A tryptophan on one helix of the target, with an asparagine a turn further along, marked the middle of the binding site. The target was the pre-rRNA-processing protein TSR2 homolog from Rhabditina, or possibly one domain of it, and the binder was a nanobody.

Target sequence: MAEEASKEWKEIVDRVICAWSGYQLGIDFSSGGPDTLAKDEWFKEVVAEYILTTRGLKADDLEEWLNNVLYTEFNLILEDESVYPTSAFLLEALGYFKHNDRVRLDQMLNSLPSSETVREVNRKSRPECSDEEEDMEMDDISENSENEPADVSELPCHDS

Starting nanobody: EVQLVESGGGLVQPGRSLTLSCAASGFNVSIYPMGWYRQAPGKQRELVALIFLRSIDYADSVKGRFTISRDNAKNSIYLQMNSLRPEDTALYYCAKIKSYKGAWSSDNYAYWGQGTQVTVSS

Predicted complex (target, then binder):
């Protein structure tokens, strides 16, 4: 019973992390070094366990903890201000999960961007990506079209 | 409530070894940044060793001589101090640390224990 609930909670956490564009961008750049993909799988496990087993956990506490993990394991500091909203999202999802509120939990998960959307957002953020994705001209124009991002073999996210 | 209780300090001769212990309550040491700090008379408190998940770091002055470790079952961390020198004489504090990157900065906030005295002298 506890093992089955832990597996289900892990799947929820996996879904949220796969929708976390700033983190996924770091994975795409192998910010954790040669073992980045193995660290990604471990990260999903440790986040799920930390949240499930830490009583009284608040969003600020989870944010600090996530920043520590990202820094120490991935040499990653997210400057997109996404760590706190992700923390708050996970804790709200935990609340619905623990109270067996499947309707609200499913609504939250369905609100998350797809893996395709996350990859598209991250493709626009890469300085070496070329083409019309830069039409709005937020930054310097990039003419580099090498390595069109069509490779999903680096999927840190599950195919579900 | 967070509590940190250090023990294991004492008077030892140079070249000898000593193991410090820190029993923690109110949080899980296995998944939270922990460290050992020391403060010698007339000096600033300085970070000696740091542990978080699979990451361990040491101050240059103790690398190769000191080893930090963790026992998850006892919710405790340890500092094995080998080849002790007179300059290692200090009050040693266990700490729960907010920021791993910032632990080397004097501005990093940590929750402290009471400390345990280590004195290395002939």
């Amino acid at each position: 019973m506890a093992e089955e609930a832990s597996k289900e909670w892990k799947e929820i956490v996996d879904r949220v992390i796969c929708a976390w564009s700033g983190y996924q961008l770091g994975i795409d750049f192998s910010s954790g070094g040669p073992d980045t993909l193995a660290k990604d799988e471990w990260f999903k496990e440790v986040v799920a366990e930390y949240i499930l087993t830490t009583r009284g956990l608040k969003a600020d506490d989870l944010e600090e903890w996530l920043n520590n993990v990202l820094y120490t394991e991935f040499n990653l500091i997210l400057e997109d201000e996404s760590v706190y909203p992700t923390s708050a999202f996970l804790l709200e999802a935990l609340g619905y999960f623990k109270h067996n509120d499947r309707v609200r939990l499913d609504q939250m998960l369905n609100s998350l961007p797809s893996s395709e959307t996350v990859r598209e957002v991250n493709r626009k953020s890469r300085p070496e990506c070329s083409d019309e994705e830069e039409d709005m001209e937020m930054d310097d124009i990039s003419e580099n079209s090498e390595n069109e991002p069509a490779d999903v073999s680096e999927l840190p996210c599950h195919d579900s | 409530e967070v509590q940190l209780v250090e023990s294991g300090g004492g008077l030892v001769q140079p070249g000898r070894s000593l193991t410090l212990s820190c029993a923690a309550s109110g949080f899980n040491v296995s998944i939270y940044p922990m460290g050992w700090y020391r403060q010698a008379p007339g000096k600033q408190r300085e970070l000696v060793a740091l542990i978080f998940l699979r990451s361990i770091d040491y101050a240059d002055s103790v690398k190769g001589r000191f080893t930090i470790s963790r026992d998850n079952a006892k919710n405790s961390i340890y500092l094995q101090m080998n080849s002790l020198r007179p300059e290692d004489t200090a009050l040693y504090y266990c700490a729960k640390i907010k920021s791993y990157k910032g632990a080397w900065s004097s501005d990093n906030y940590a929750y402290w224990g009471q400390g345990t005295q280590v004195t290395v002298s002939s």

The interfaces were computer models, and all effects on binding were predicted from them, not measured. Residues are numbered sequentially along each chain, not by an antibody scheme. Each mutant was made from, and compared with, the best design so far, called the template.

## Mutant 1: F52V

In the nanobody's CDR2 loop, F52 lay against the target's W65, N68, V69 and T72. Replacing its ring with a small branched side chain, F52V, was predicted to destabilize the complex. The mutant could not be placed reliably on the target, so its contacts were unknown. Valine was probably too short to cover the same stretch of helix.

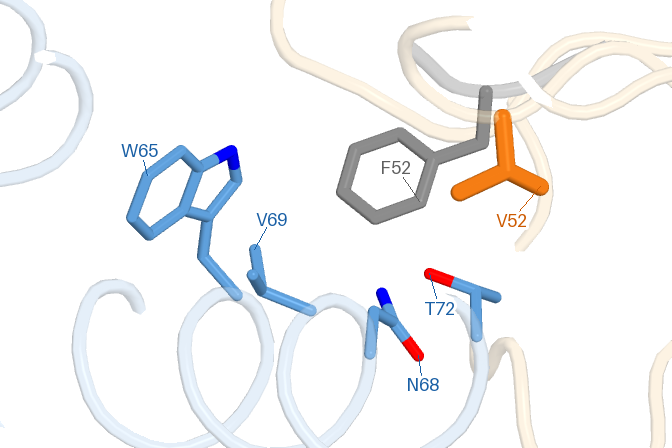
F52V laid onto the template's pose, with the old side chain in gray, the new one in orange, and target residues W65, N68, V69 and T72 in blue. Only one of the repeated predictions is pictured each time, with dashes for its possible hydrogen bonds; the discussion ignores those that don't recur across predictions.

## Mutant 2: Y100F

Y100F removed the hydroxyl from a CDR3 tyrosine that rested on the target's Y71 and T72 and made a backbone hydrogen bond to N68. This change was predicted to be harmful. No trustworthy pose emerged, and the old contacts did not explain the loss, since phenylalanine kept both ring and backbone.

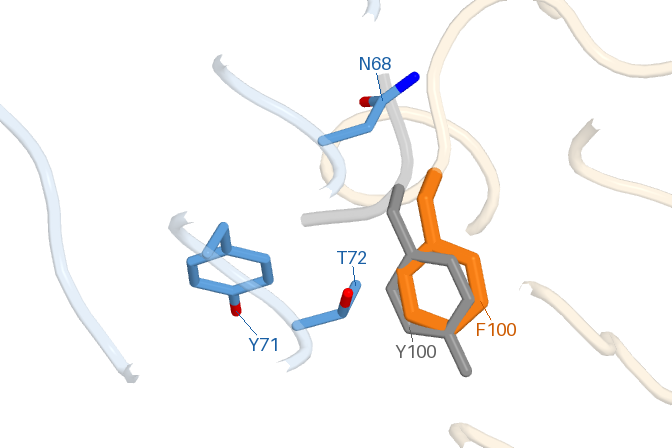
Y100F beside target residues N68, Y71 and T72.

## Mutant 3: S99G

The neighboring CDR3 residue, S99, only grazed the target's N68, and S99G removed its side chain. The prediction was a less stable complex, with no dependable binding geometry. Glycine allows a backbone more conformations, so it may have loosened the loop.

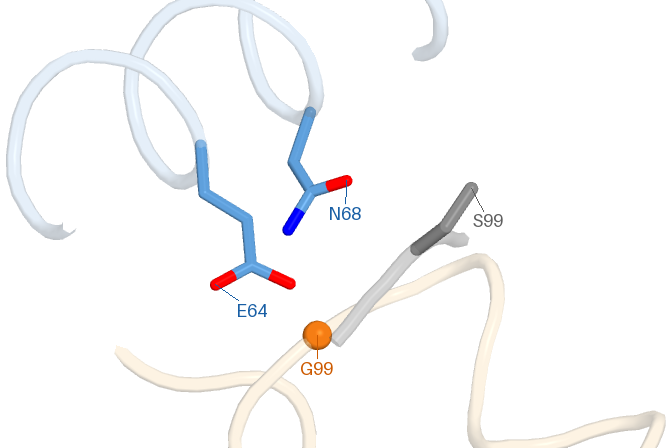
S99G with target residues E64 and N68.

## Mutant 4: K98M

K98 in CDR3 leaned on the target's E64, formed a salt bridge with it, and made a backbone hydrogen bond to N68. K98M, which offered similar length without the charge, was predicted to be harmful. The new contacts were uncertain, but methionine cannot form a salt bridge, which was a plausible cause.

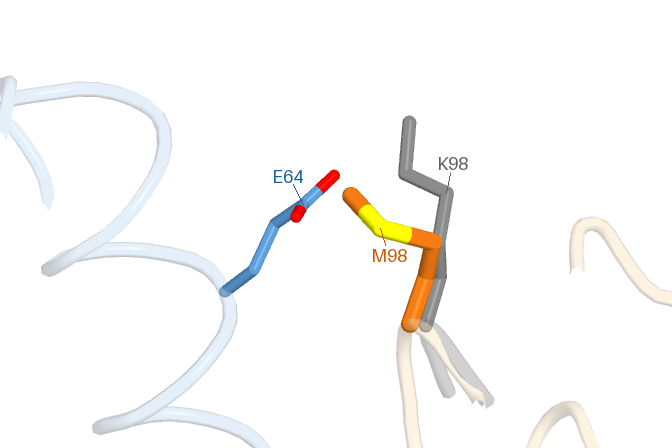
K98M laid onto the template's pose, next to target residue E64.

## Mutant 5: Y100N

Y100N put a short amide in place of the nanobody tyrosine that met the target's N68, Y71 and T72. It was predicted to destabilize the complex. Although the pose was too uncertain to interpret, asparagine probably could not supply tyrosine's broad packing surface.

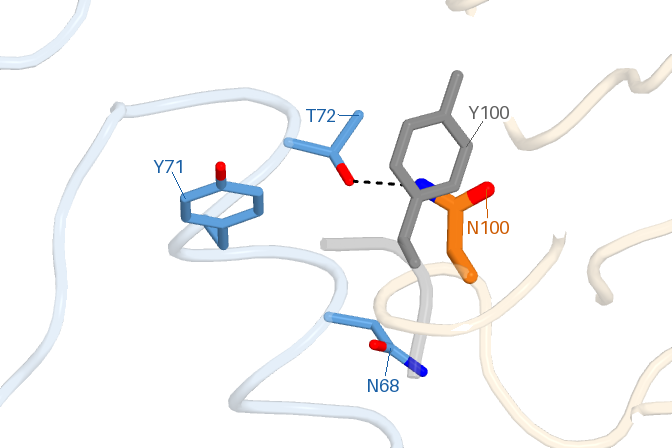
Y100N near target residues N68, Y71 and T72.

## Mutant 6: F52T

With F52T, a small polar residue replaced the CDR2 ring that covered the target's W65, N68, V69 and T72. A harmful effect was predicted, and the modelling settled on no reliable arrangement. Threonine resembles valine in shape and may likewise have left the patch poorly covered.

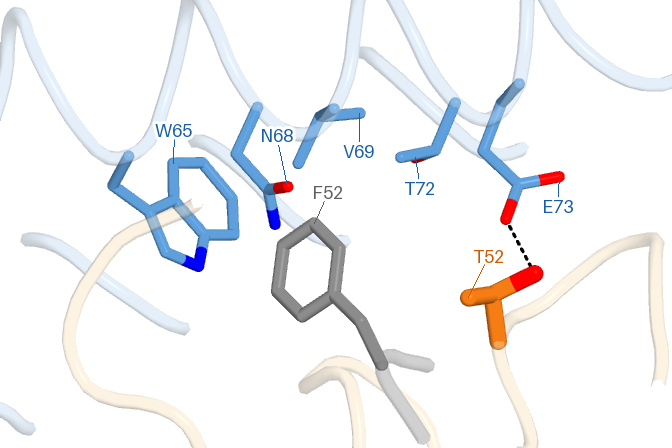
F52T with target residues W65, N68, V69, T72 and E73.

## Mutant 7: S99N

S99N exchanged the CDR3 serine that brushed the target's N68 for asparagine. It was predicted to stabilize the complex greatly, and this mutant became the template.

N99 itself still hardly reached N68. Elsewhere, the nanobody's Y32 now packed against target Y50, its R54 against target E73, and its Y100 against target N68, while its P33 lost contact with N68. The benefit therefore seemed indirect: asparagine may have favored a CDR3 shape that seated all three loops better.

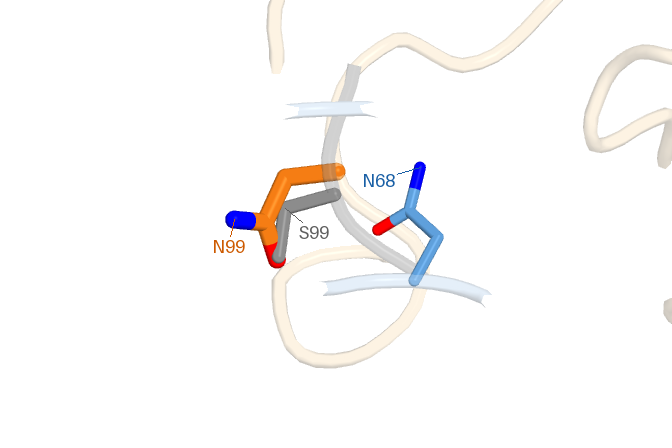
S99N beside target residue N68.

## Mutant 8: K101R

K101 in CDR3 lay along the target's Y71 and I77. K101R, which preserved the positive charge, was predicted to be helpful and was carried forward with S99N. Arginine touched the same partners, so the contacts alone did not explain the gain. Its flat guanidinium group may have fitted against the tyrosine ring better than lysine's tip did.

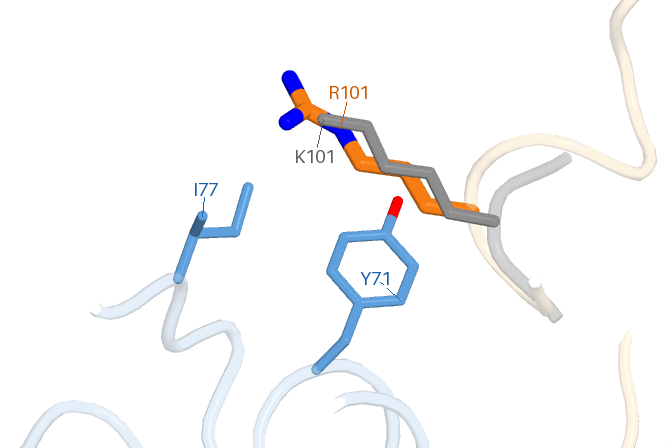
K101R with target residues Y71 and I77.

## Mutant 9: F52Y

F52Y added a hydroxyl to the nanobody ring seated on the target's W65, N68, V69 and T72. This was predicted to destabilize the complex severely. No credible pose was found. Because the ring remained, aromatic character was evidently not enough; the hydroxyl may have lacked room or been buried without a hydrogen-bonding partner.

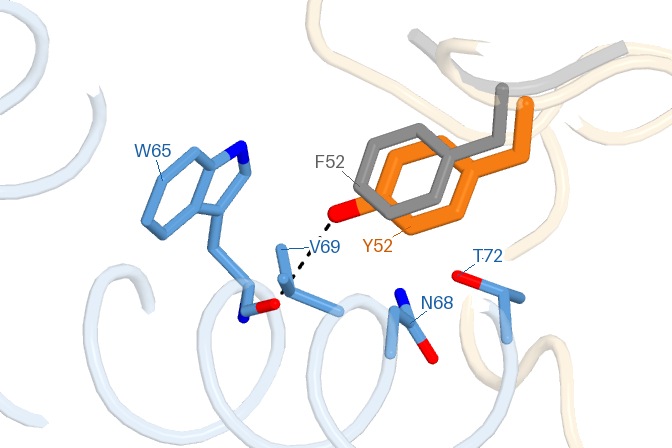
F52Y among target residues W65, N68, V69 and T72.

## Mutant 10: R54G

R54 in CDR2 pressed against the target's W42 and E73 and formed a salt bridge with the latter. Removing its side chain through R54G was predicted to be very harmful. Glycine kept only a glancing contact with E73. Packing and charge had disappeared together, and the backbone had probably become more flexible, so this mutant could not separate those effects.

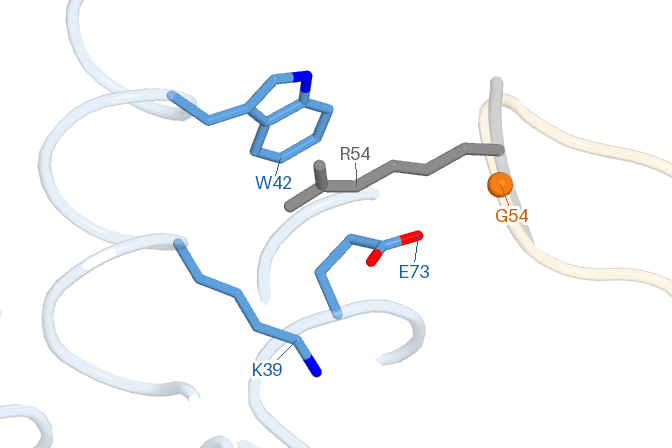
R54G with target residues K39, W42 and E73.

## Mutant 11: Y100S

In the template, the nanobody's Y100 packed against the target's N68, Y71 and T72 and retained its backbone hydrogen bond to N68. Y100S was predicted to destabilize the complex greatly. Serine kept the backbone bond and added hydrogen bonds to N68 and T72, but the packing was gone. Such bonds must compete with water, and here they apparently could not repay the loss of the tyrosine.

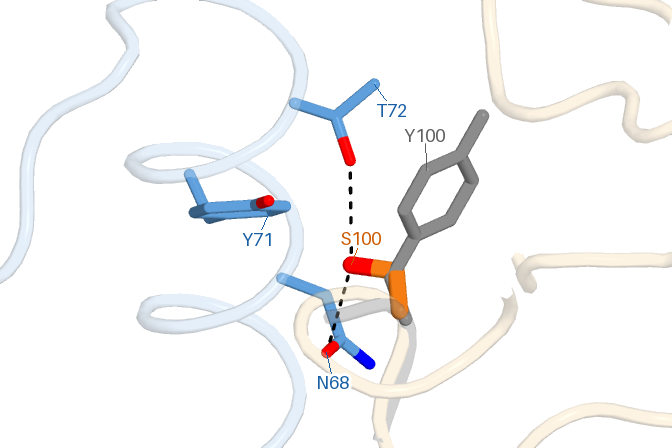
Y100S beside target residues N68, Y71 and T72.

## Mutant 12: I31F

In CDR1, I31 touched the target's Y50 and made a backbone hydrogen bond to W65. I31F introduced an aromatic ring. The change was predicted to be very helpful, and it joined S99N and K101R in the template.

Phenylalanine preserved both interactions and also reached the target's E49. Its longer, flatter side chain probably covered this helix more fully. Even a charged residue such as glutamate offers nonpolar carbons for a ring to rest on.

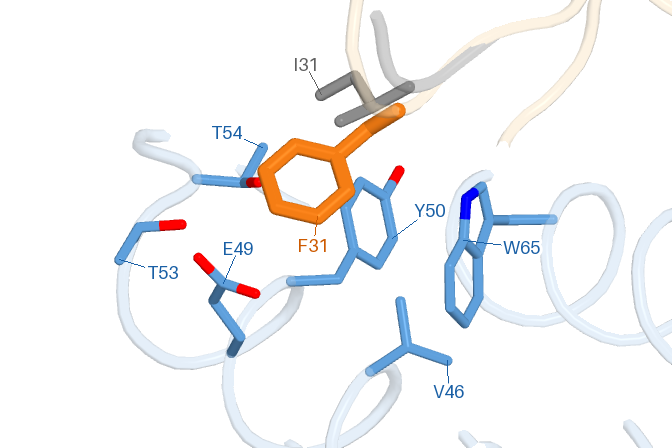
I31F with target residues V46, E49, Y50, T53, T54 and W65.

## Mutant 13: F31G

F31G stripped the side chain from the CDR1 residue that now lay on the target's E49 and Y50 and bonded through its backbone to W65. It was predicted to destabilize the complex.

Glycine scarcely met Y50 or W65. The nanobody's Y32 also lost its packing and hydrogen bond with target Y50, and its F52 left target T72. New contacts from nanobody P33, L53 and S55 to target N68, W65 and T72, respectively, did not compensate. The ring may thus have helped position its neighbors.

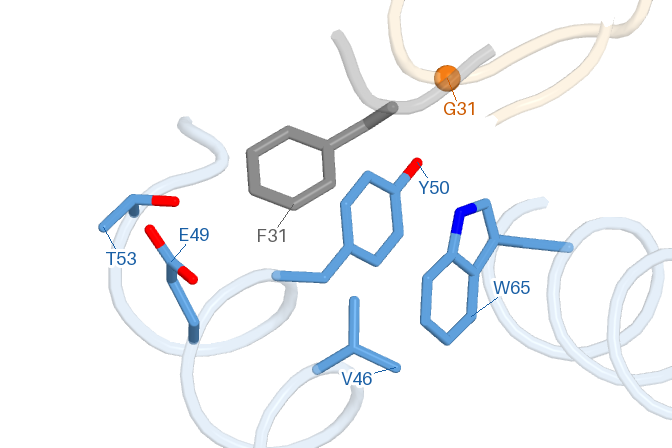
F31G near target residues V46, E49, Y50, T53 and W65.

## Mutant 14: F52N

F52N placed a polar amide where the CDR2 ring spanned the target's W65, N68, V69 and T72. The predicted harm was large. Of those partners, asparagine kept only T72, and the nanobody's Y100 stopped packing against target N68. Its F31 gained contact with target V46 and its R54 a backbone hydrogen bond to target E73, but uncovering the hydrophobic W65 and V69 probably cost more.

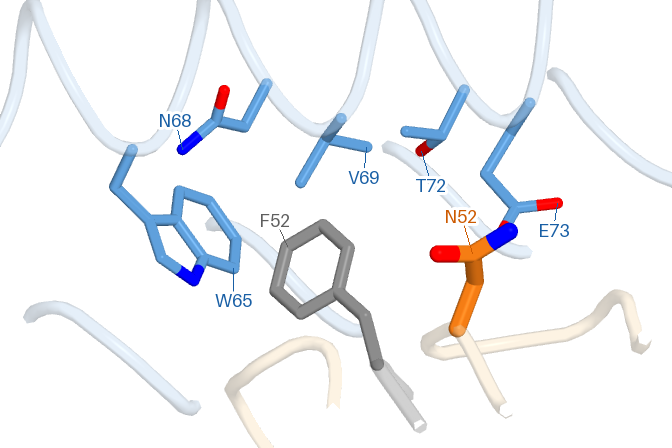
F52N with target residues W65, N68, V69, T72 and E73.

## Mutant 15: R54F

R54F substituted an uncharged ring for the CDR2 arginine that lay against the target's W42 and E73 and paired with E73's charge. This change was predicted to be harmless but of no clear benefit, so the template kept arginine.

Phenylalanine contacted both partners and made a backbone hydrogen bond to E73. Nearby, the nanobody's L53 reached E73 and its S55 hydrogen-bonded to the backbone of target T72, while its F52 lost target W65. Set beside R54G, this suggested that bulk mattered more than charge, although the new contacts may have offset the missing salt bridge.

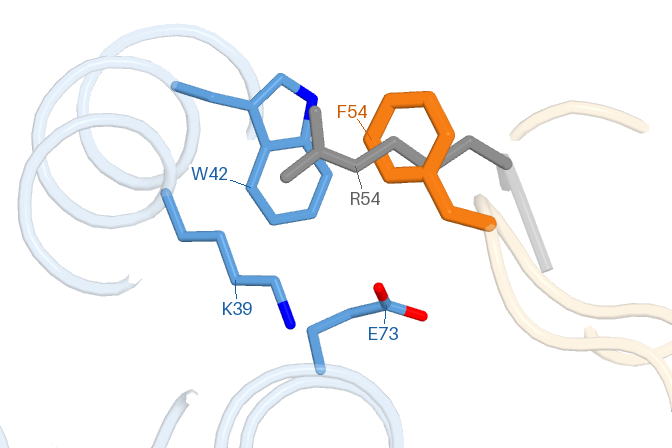
R54F beside target residues K39, W42 and E73.

## Mutant 16: F31T

F31T put a small branched residue in place of the CDR1 ring on the target's E49 and Y50. The complex was predicted to be destabilized. Threonine retained the Y50 contact and the backbone hydrogen bond to target W65 but no longer packed against E49, and the nanobody's L53 lost target V69. Isoleucine and glycine had also missed E49, which supported the idea that the ring's reach mattered.

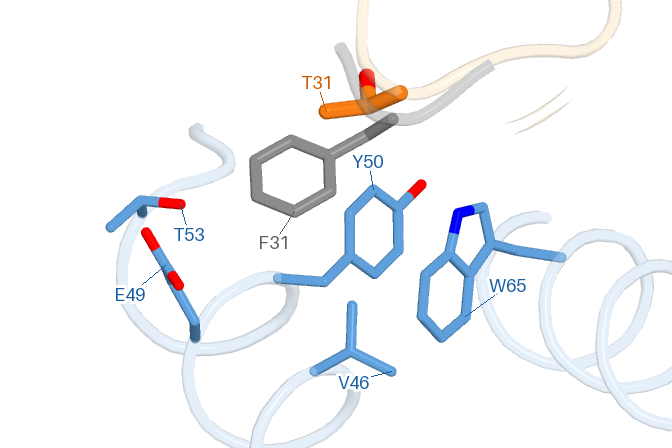
F31T with target residues V46, E49, Y50, T53 and W65.

## The final design and the target's preferences

The best design carried I31F, S99N and K101R. It was predicted to form a far more stable complex than the starting nanobody, and its interface was modelled with confidence.

Final nanobody: EVQLVESGGGLVQPGRSLTLSCAASGFNVSFYPMGWYRQAPGKQRELVALIFLRSIDYADSVKGRFTISRDNAKNSIYLQMNSLRPEDTALYYCAKIKNYRGAWSSDNYAYWGQGTQVTVSS

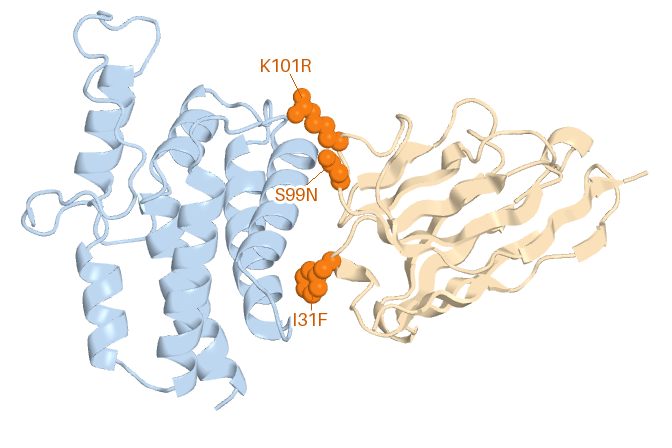
The whole final complex, with the target in pale blue, the nanobody in pale orange, and the side chains changed by I31F, S99N and K101R as orange spheres.

The predictions favored a binder that laid large side chains across the target's helices. At the center, they preferred phenylalanine at binder position 52, over the target's W65, N68, V69 and T72. In CDR1, they favored phenylalanine at 31 against target E49 and Y50, with the binder's Y32 also meeting Y50. The binder's L53, never varied, covered target W42, V46 and V69, while position 54 accepted either arginine or phenylalanine against target W42 and E73.

In CDR3, the favored residues were a positively charged lysine at 98 for target E64, tyrosine at 100 for target N68, Y71 and T72, and arginine at 101 for target Y71 and I77. Positions 98 and 100 also made backbone hydrogen bonds to N68. Between them, asparagine was preferred at 99, probably for its effect on loop shape.

The predictions argued against glycine at binder positions 31, 54 and 99, against small side chains at 31, 52 and 100, and against removing the charge at 98. Even a single hydroxyl depended on its setting: adding one to the binder's F52 and removing one from its Y100 were both predicted to weaken binding.